Designing a minibinder for a gammaproteobacterial CSD domain-containing protein

The target, a cold-shock domain (CSD) protein from Gammaproteobacteria: MSKETGYINAFNDFKGFGFIRREKGKDVYFSIDDFETEVEFEAVSVGLQVAFLVKKEAKGPKAFCIEFS

The starting minibinder, 93 residues long: SKEARRRAKEVLRKVIKELEEHPDGDVDRDKLREFYDEIKRIVEESGDPALKKAFDQLKFIKDFADGKGRTPPAYAAEFVKAFLELLEEVEND

Co-folded model of the target and the binder:
Amino acid sequence: MSKETGYINAFNDFKGFGFIRREKGKDVYFSIDDFETEVEFEAVSVGLQVAFLVKKEAKGPKAFCIEFS
Amino acid sequence: SKEARRRAKEVLRKVIKELEEHPDGDVDRDKLREFYDEIKRIVEESGDPALKKAFDQLKFIKDFADGKGRTPPAYAAEFVKAFLELLEEVEND
């Protein structure tokens, strides 16, 4: 299973979640807790590139095993 | 200002309702465009930096209005609700 790439398109630093935009498909939900290593809220900003795995949840695709790329 | 934030919250609740009513993404684009433009006017007239920062993160609403929405509506609604909570926590209505 290979990781997809995308960029952080939105991030709420109060609740610690946002969306990743990828080349094709729906935006992918992520929580700051879904990074492979612990990251601080300040390390996350709109525009940063990430690599991630995707699983389908009831509300839509959700990212896990996220890393900066 | 408190009044600008109250007005913005009222419009954001309408955005949330539209997203929750159309989980398949078949939203009323004209309504969302009106809501987006109204929030933009409130932010610009107020000069409130907190509203400006929040508004910059809500540009995906414009994507829905333009027929280019790629965010699952249920996730988008959660994101808007998170901003409402922030605005309500800081101030009274």

The site lies across the target's strands, which display Phe17, Phe19 and Tyr29. Around them sit Phe14 and charged residues, including Lys15, Arg21, Asp27 and Lys59. The binder meets this surface with its third and fourth helices and the loop between them. All structures and binding outcomes here come from computation, not measurement.

Each mutant is built on, and compared with, the best design so far, called the template. Edited residues always belong to the binder, and the residues they touch belong to the target.

Glu78, on the fourth helix, forms a salt bridge with the target's Lys59. What happens with phenylalanine in place of Glu78? The mutant is a poorer predicted binder. The ring rests against Phe17 and Tyr29, but this apparently does not repay the lost charge pair.

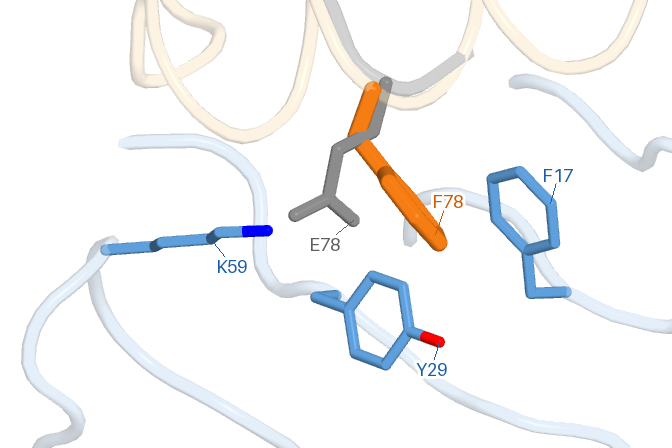
Phenylalanine (orange) in place of Glu78 (gray), with the target's Phe17, Tyr29 and Lys59 in blue. These views use one predicted model apiece and draw its polar contacts as dashes; a bond that most other predictions lack is treated as absent in the text.

Gln57 hydrogen-bonds to the Phe11 backbone, Phe79 covers Ala10 to Asn12 and Phe17 to Phe19, and Ala82 touches Lys15 and Phe17. What about valine in place of both Gln57 and Phe79, with glutamine in place of Ala82? This is a far poorer predicted binder, with no reliable placement on the target. Losing the broad ring is a plausible cause, though the edits cannot be separated.

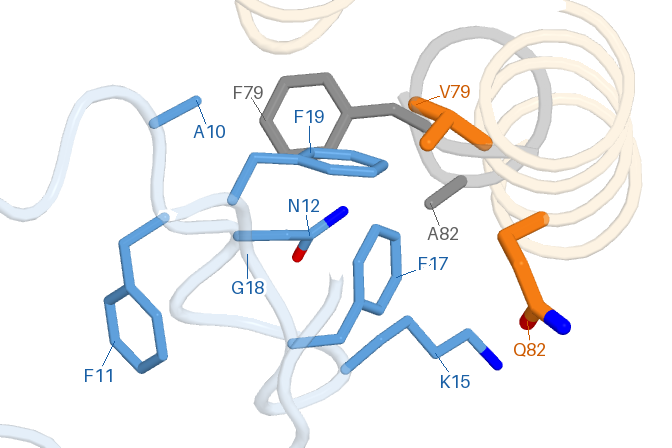
Valine in place of Phe79 and glutamine in place of Ala82, near the target's Lys15, Phe17 and Phe19.

Thr71 in the loop touches Phe19 and Asp27, Tyr75 lies against Phe19, Tyr29 and Lys59 to Pro61, and Glu78 pairs with Lys59. What follows from asparagine in place of Thr71, valine in place of Tyr75 and tryptophan in place of Glu78? A far poorer predicted binder results. Its position is uncertain, perhaps because several neighboring contacts are disturbed together.

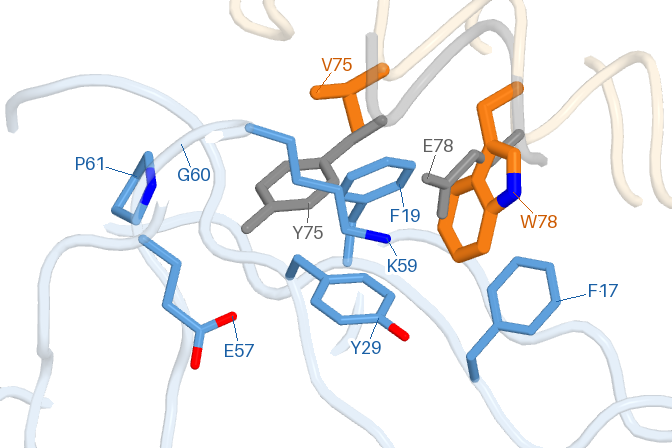
Valine in place of Tyr75 and tryptophan in place of Glu78, with the target's Phe19, Tyr29 and Lys59.

How about aspartate in place of Glu78, the partner of Lys59, and isoleucine in place of Phe83, which grazes Asn12? The mutant is a better predicted binder and becomes the template. The shorter acid keeps the salt bridge and isoleucine still only grazes Asn12, so the contacts do not explain the gain.

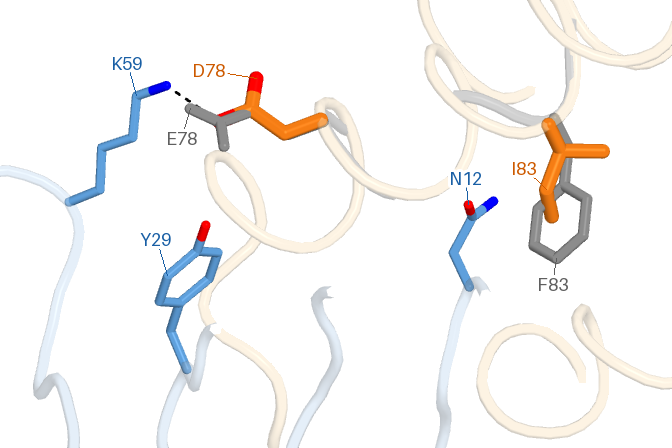
Aspartate in place of Glu78 and isoleucine in place of Phe83, with the target's Asn12 and Lys59.

Phe79 sits against Phe17 and Phe19, while Glu89 hardly reaches Phe14. What does lysine in place of each do? It makes a far poorer predicted binder, for which no dependable complex emerges. Burying a charge among the target's rings is probably costly.

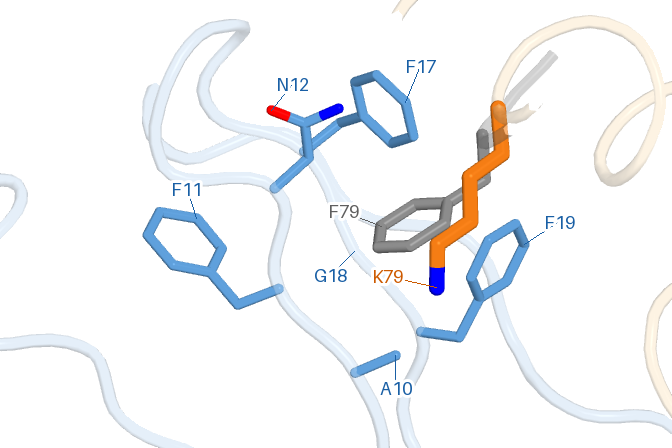
Lysine in place of Phe79, beside the target's Phe11, Phe17 and Phe19.

Ala74 touches Lys59, and Ala76 brushes Phe19. What comes of histidine in place of Ala74 and methionine in place of Ala76? Predicted binding is about the same, and the template stays. Both larger side chains keep much the same contacts as the alanines, with small gains and losses elsewhere.

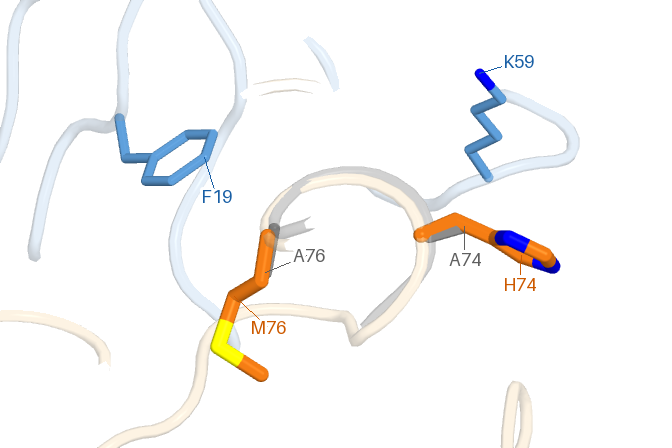
Histidine in place of Ala74 and methionine in place of Ala76, with the target's Phe19 and Lys59.

Farther along the fourth helix, Ala82 meets Lys15 and Phe17, and Leu86 meets Phe14. What about lysine in place of Ala82 and alanine in place of Leu86? The pair gives a far poorer predicted binder. The partners are unchanged, but the lysine may be repelled by Lys15, and alanine probably covers less of Phe14.

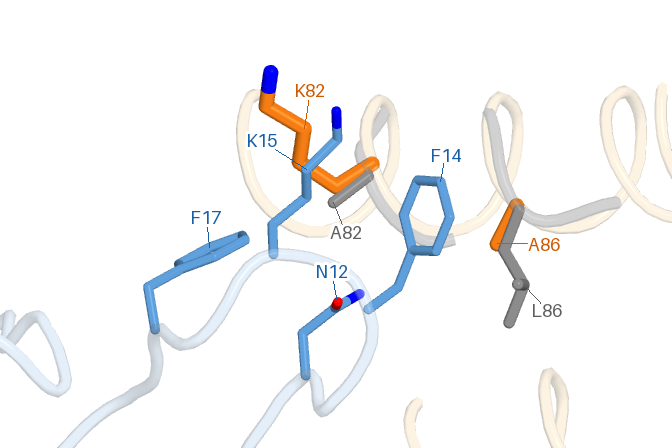
Lysine in place of Ala82 and alanine in place of Leu86, with the target's Phe14, Lys15 and Phe17.

Asp78 pairs with Lys59 and Glu85 with Lys15, while Ala82 touches Lys15 and Phe17. What if we put asparagine in place of Asp78, lysine in place of Ala82 and aspartate in place of Glu85? We get a far poorer predicted binder. Both salt bridges vanish, a likely cause, and the new lysine touches only Phe17. Asparagine lacks the charge, and aspartate may lack the reach.

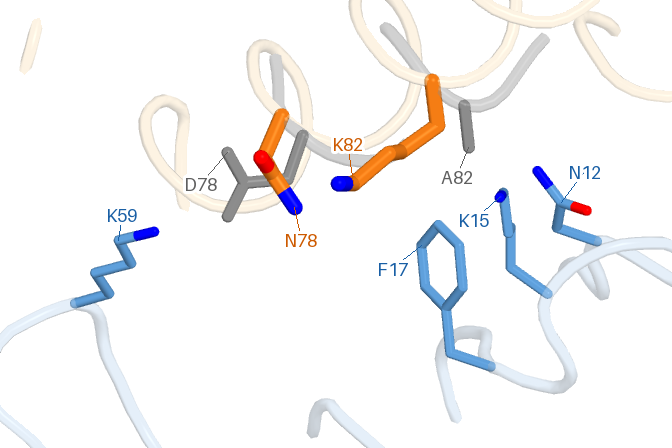
Lysine in place of Ala82 and asparagine in place of Asp78, with the target's Lys15, Phe17 and Lys59.

In the binder's loop, Pro72 leans on Lys26. How does tyrosine in place of Pro72 fare? It is a far poorer predicted binder, although the ring keeps Lys26 and adds Gly60 and Pro61. Proline restricts the backbone, and the loop's shape may matter more than extra contact.

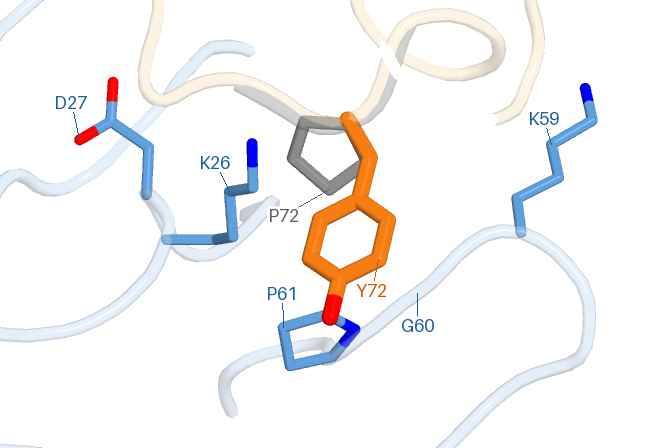
Tyrosine in place of Pro72, near the target's Lys26, Gly60 and Pro61.

Phe60 touches Phe19, Ile83 grazes Asn12, and Arg70 lies along Arg21 while hydrogen-bonding to the backbone of Arg22, Glu23 and Gly25. What about asparagine in place of Phe60, histidine in place of Arg70 and arginine in place of Ile83? The result is a far poorer predicted binder. Histidine stays against Arg21 but loses those hydrogen bonds, the other new residues scarcely meet the target, and the binder's Lys53 loses its salt bridge to Asp13. Any of these could contribute.

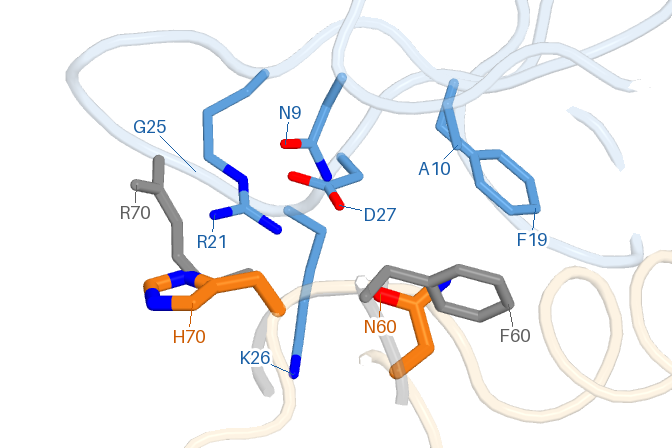
Histidine in place of Arg70 and asparagine in place of Phe60, with the target's Phe19, Arg21 and Gly25.

The binder's Phe60, Tyr75 and Phe79 all touch Phe19. What happens with isoleucine in place of Phe60, tryptophan in place of Tyr75 and histidine in place of Phe79? This mutant is a poorer predicted binder. Isoleucine makes only glancing contact, tryptophan lacks the tyrosine's hydrogen bond to Gly60, and histidine holds only Phe17 and Phe19. Its smaller, more polar ring may suit that patch less well.

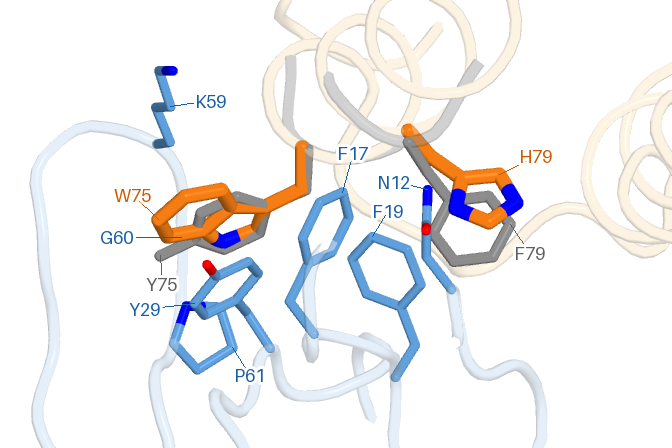
Tryptophan in place of Tyr75 and histidine in place of Phe79, with the target's Phe17, Phe19 and Tyr29.

Tyr75 lies by Tyr29 and Lys59, Phe79 spans the patch from Phe11 to Phe19, and Glu89 skims Phe14. What about arginine in place of Tyr75, tyrosine in place of Phe79 and valine in place of Glu89? Together they make a better predicted binder, and all are carried forward. Arginine keeps much of the old packing and the Gly60 hydrogen bond, and adds a salt bridge with the target's Glu57. Tyrosine hydrogen-bonds to the Phe11 backbone, while valine remains peripheral. Either new polar contact might help.

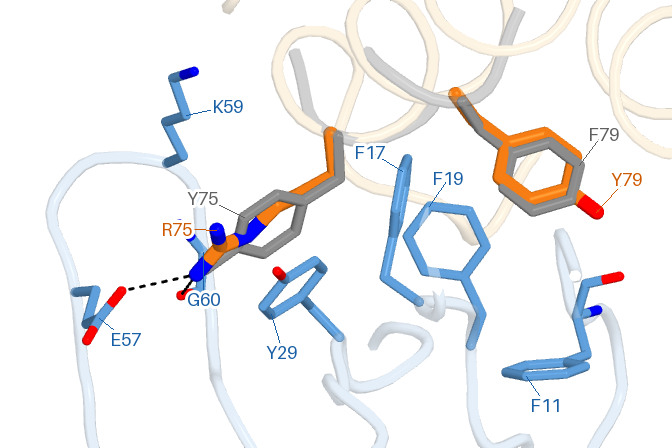
Arginine in place of Tyr75 and tyrosine in place of Phe79, with the target's Phe11, Phe19 and Glu57.

Tyr79 now covers Ala10 to Asn12, Phe17 and Phe19. What does asparagine in place of Tyr79 do? This edit alone yields a far poorer predicted binder. Only Phe17 and Phe19 remain in contact and the hydrogen bond is gone, suggesting that a small polar side chain cannot fill the space.

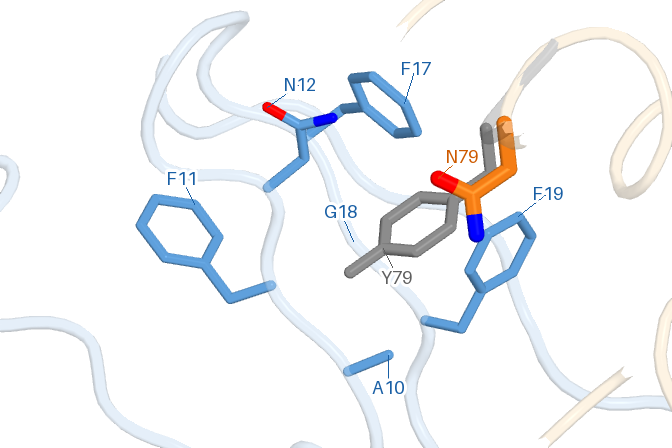
Asparagine in place of Tyr79, with the target's Phe11, Phe17 and Phe19.

On the template's third helix, Asp63 only just reaches Arg21. What about glutamate in place of Asp63? It is a better predicted binder and becomes the template. Glutamate forms a salt bridge with Arg21, probably because its extra methylene brings the charge within range.

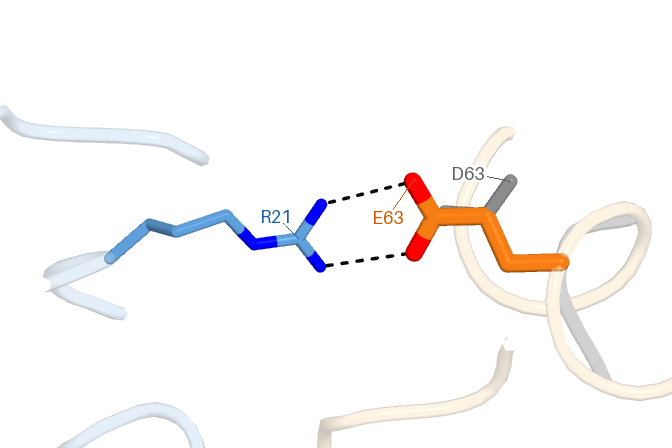
Glutamate in place of Asp63, beside the target's Arg21.

Neither Arg5, on the first helix, nor Phe60 holds a consistent contact in this template, while Tyr79 hydrogen-bonds to Phe11. What follows from isoleucine in place of both Arg5 and Phe60, with phenylalanine in place of Tyr79? A better predicted binder emerges, and it is the new template. Ile60 rests on Phe19, Phe79 keeps the ring's packing without the hydrogen bond, and Ile5 stays off the interface. That bond seems dispensable, but no single edit can take the credit.

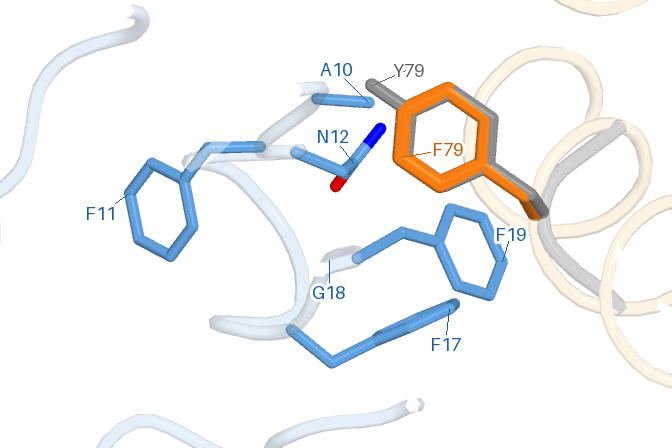
Phenylalanine in place of Tyr79, with the target's Phe11, Phe17 and Phe19.

Lys53 pairs with Asp13, and Phe79 covers Ala10 to Asn12, Phe17 and Phe19. How about leucine in place of Lys53 and isoleucine in place of Phe79? The mutant is a far poorer predicted binder. The salt bridge disappears and isoleucine reaches only Phe17 and Phe19, so both losses may count.

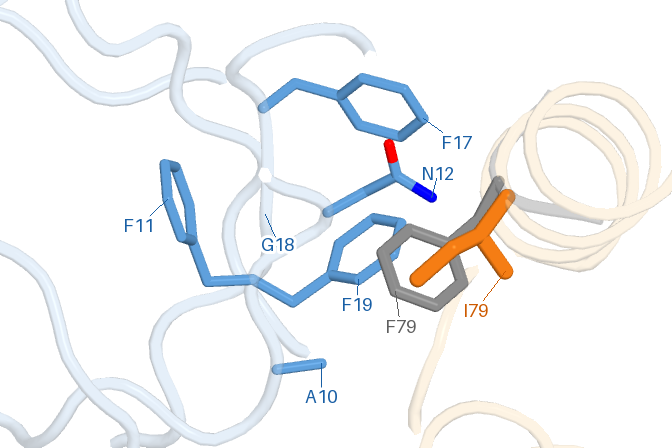
Isoleucine in place of Phe79, with the target's Ala10, Phe17 and Phe19.

Pro72 touches Lys26 and Gly60, Phe79 occupies its usual patch, and Leu86 meets Phe14. What about isoleucine in place of both Pro72 and Phe79, with phenylalanine in place of Leu86? This too is a far poorer predicted binder. Ile72 hardly meets Lys26 and Ile79 misses Ala10 and Phe11, while Phe86 keeps Phe14. An altered loop and reduced packing are plausible causes.

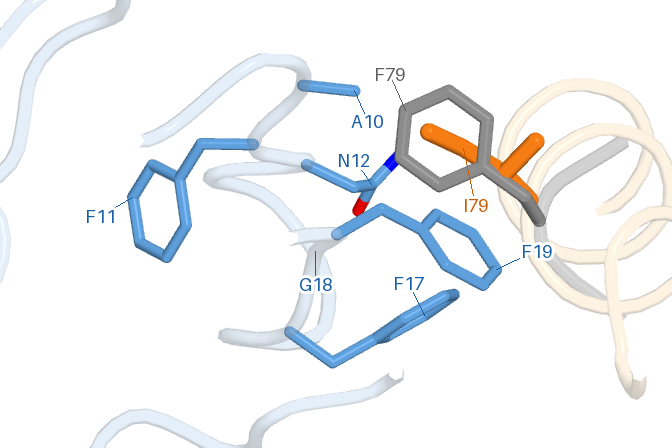
Isoleucine in place of Phe79, with the target's Asn12, Phe17 and Phe19.

Arg75 pairs with Glu57, and Val89 brushes Phe14. What comes of tryptophan in place of Arg75 and isoleucine in place of Val89? It is a comparable predicted binder, so the template stays. Tryptophan lies against Phe19, Tyr29, Lys59 and Gly60, and isoleucine settles on Phe14. Added packing may offset the lost salt bridge and hydrogen bond.

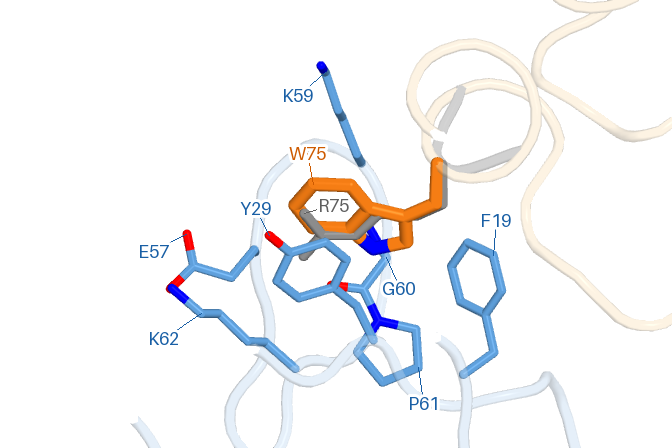
Tryptophan in place of Arg75, with the target's Tyr29, Glu57 and Lys59.

The best design overall is the last template, a far better predicted binder than the start, with a confidently modelled interface. It differs from the start by carrying Ile5, Ile60, Glu63, Arg75, Asp78, Ile83 and Val89.

Its sequence: SKEAIRRAKEVLRKVIKELEEHPDGDVDRDKLREFYDEIKRIVEESGDPALKKAFDQLKIIKEFADGKGRTPPARAADFVKAILELLEVVEND

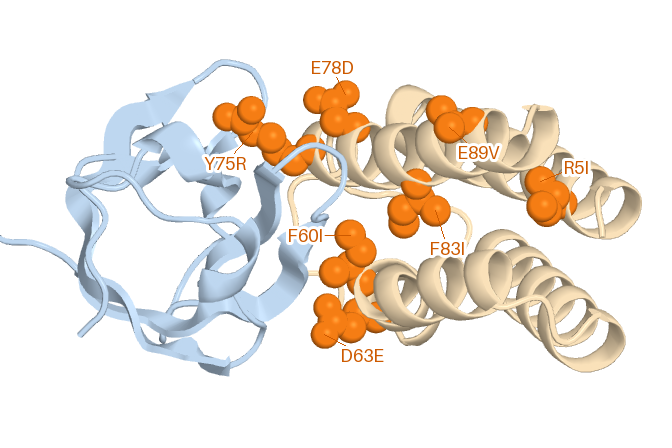
The final complex, with the target pale blue, the binder pale orange and side chains that differ from the start as orange spheres.

What does this target want from a binder? The predictions favor phenylalanine or tyrosine at binder position 79, covering the target's Ala10 to Asn12, Phe17 and Phe19. Beside it they favor a large side chain at 75, with arginine, tyrosine and tryptophan all lying across Phe19, Tyr29 and Lys59. They also favor proline at 72, an acid at 78 for Lys59, and glutamate at 63 to reach Arg21.

Combined edits give weaker support for Lys53 facing the target's Asp13, a hydrophobic residue at 60 on Phe19, Arg70 bonding to the target's loop backbone, a small Ala82, Glu85 facing Lys15, and Leu86 on Phe14. The predictions argue against small, aliphatic or charged residues at 79, lysine at 82, and giving up the loop's proline or the acid at 78 for extra aromatic contact.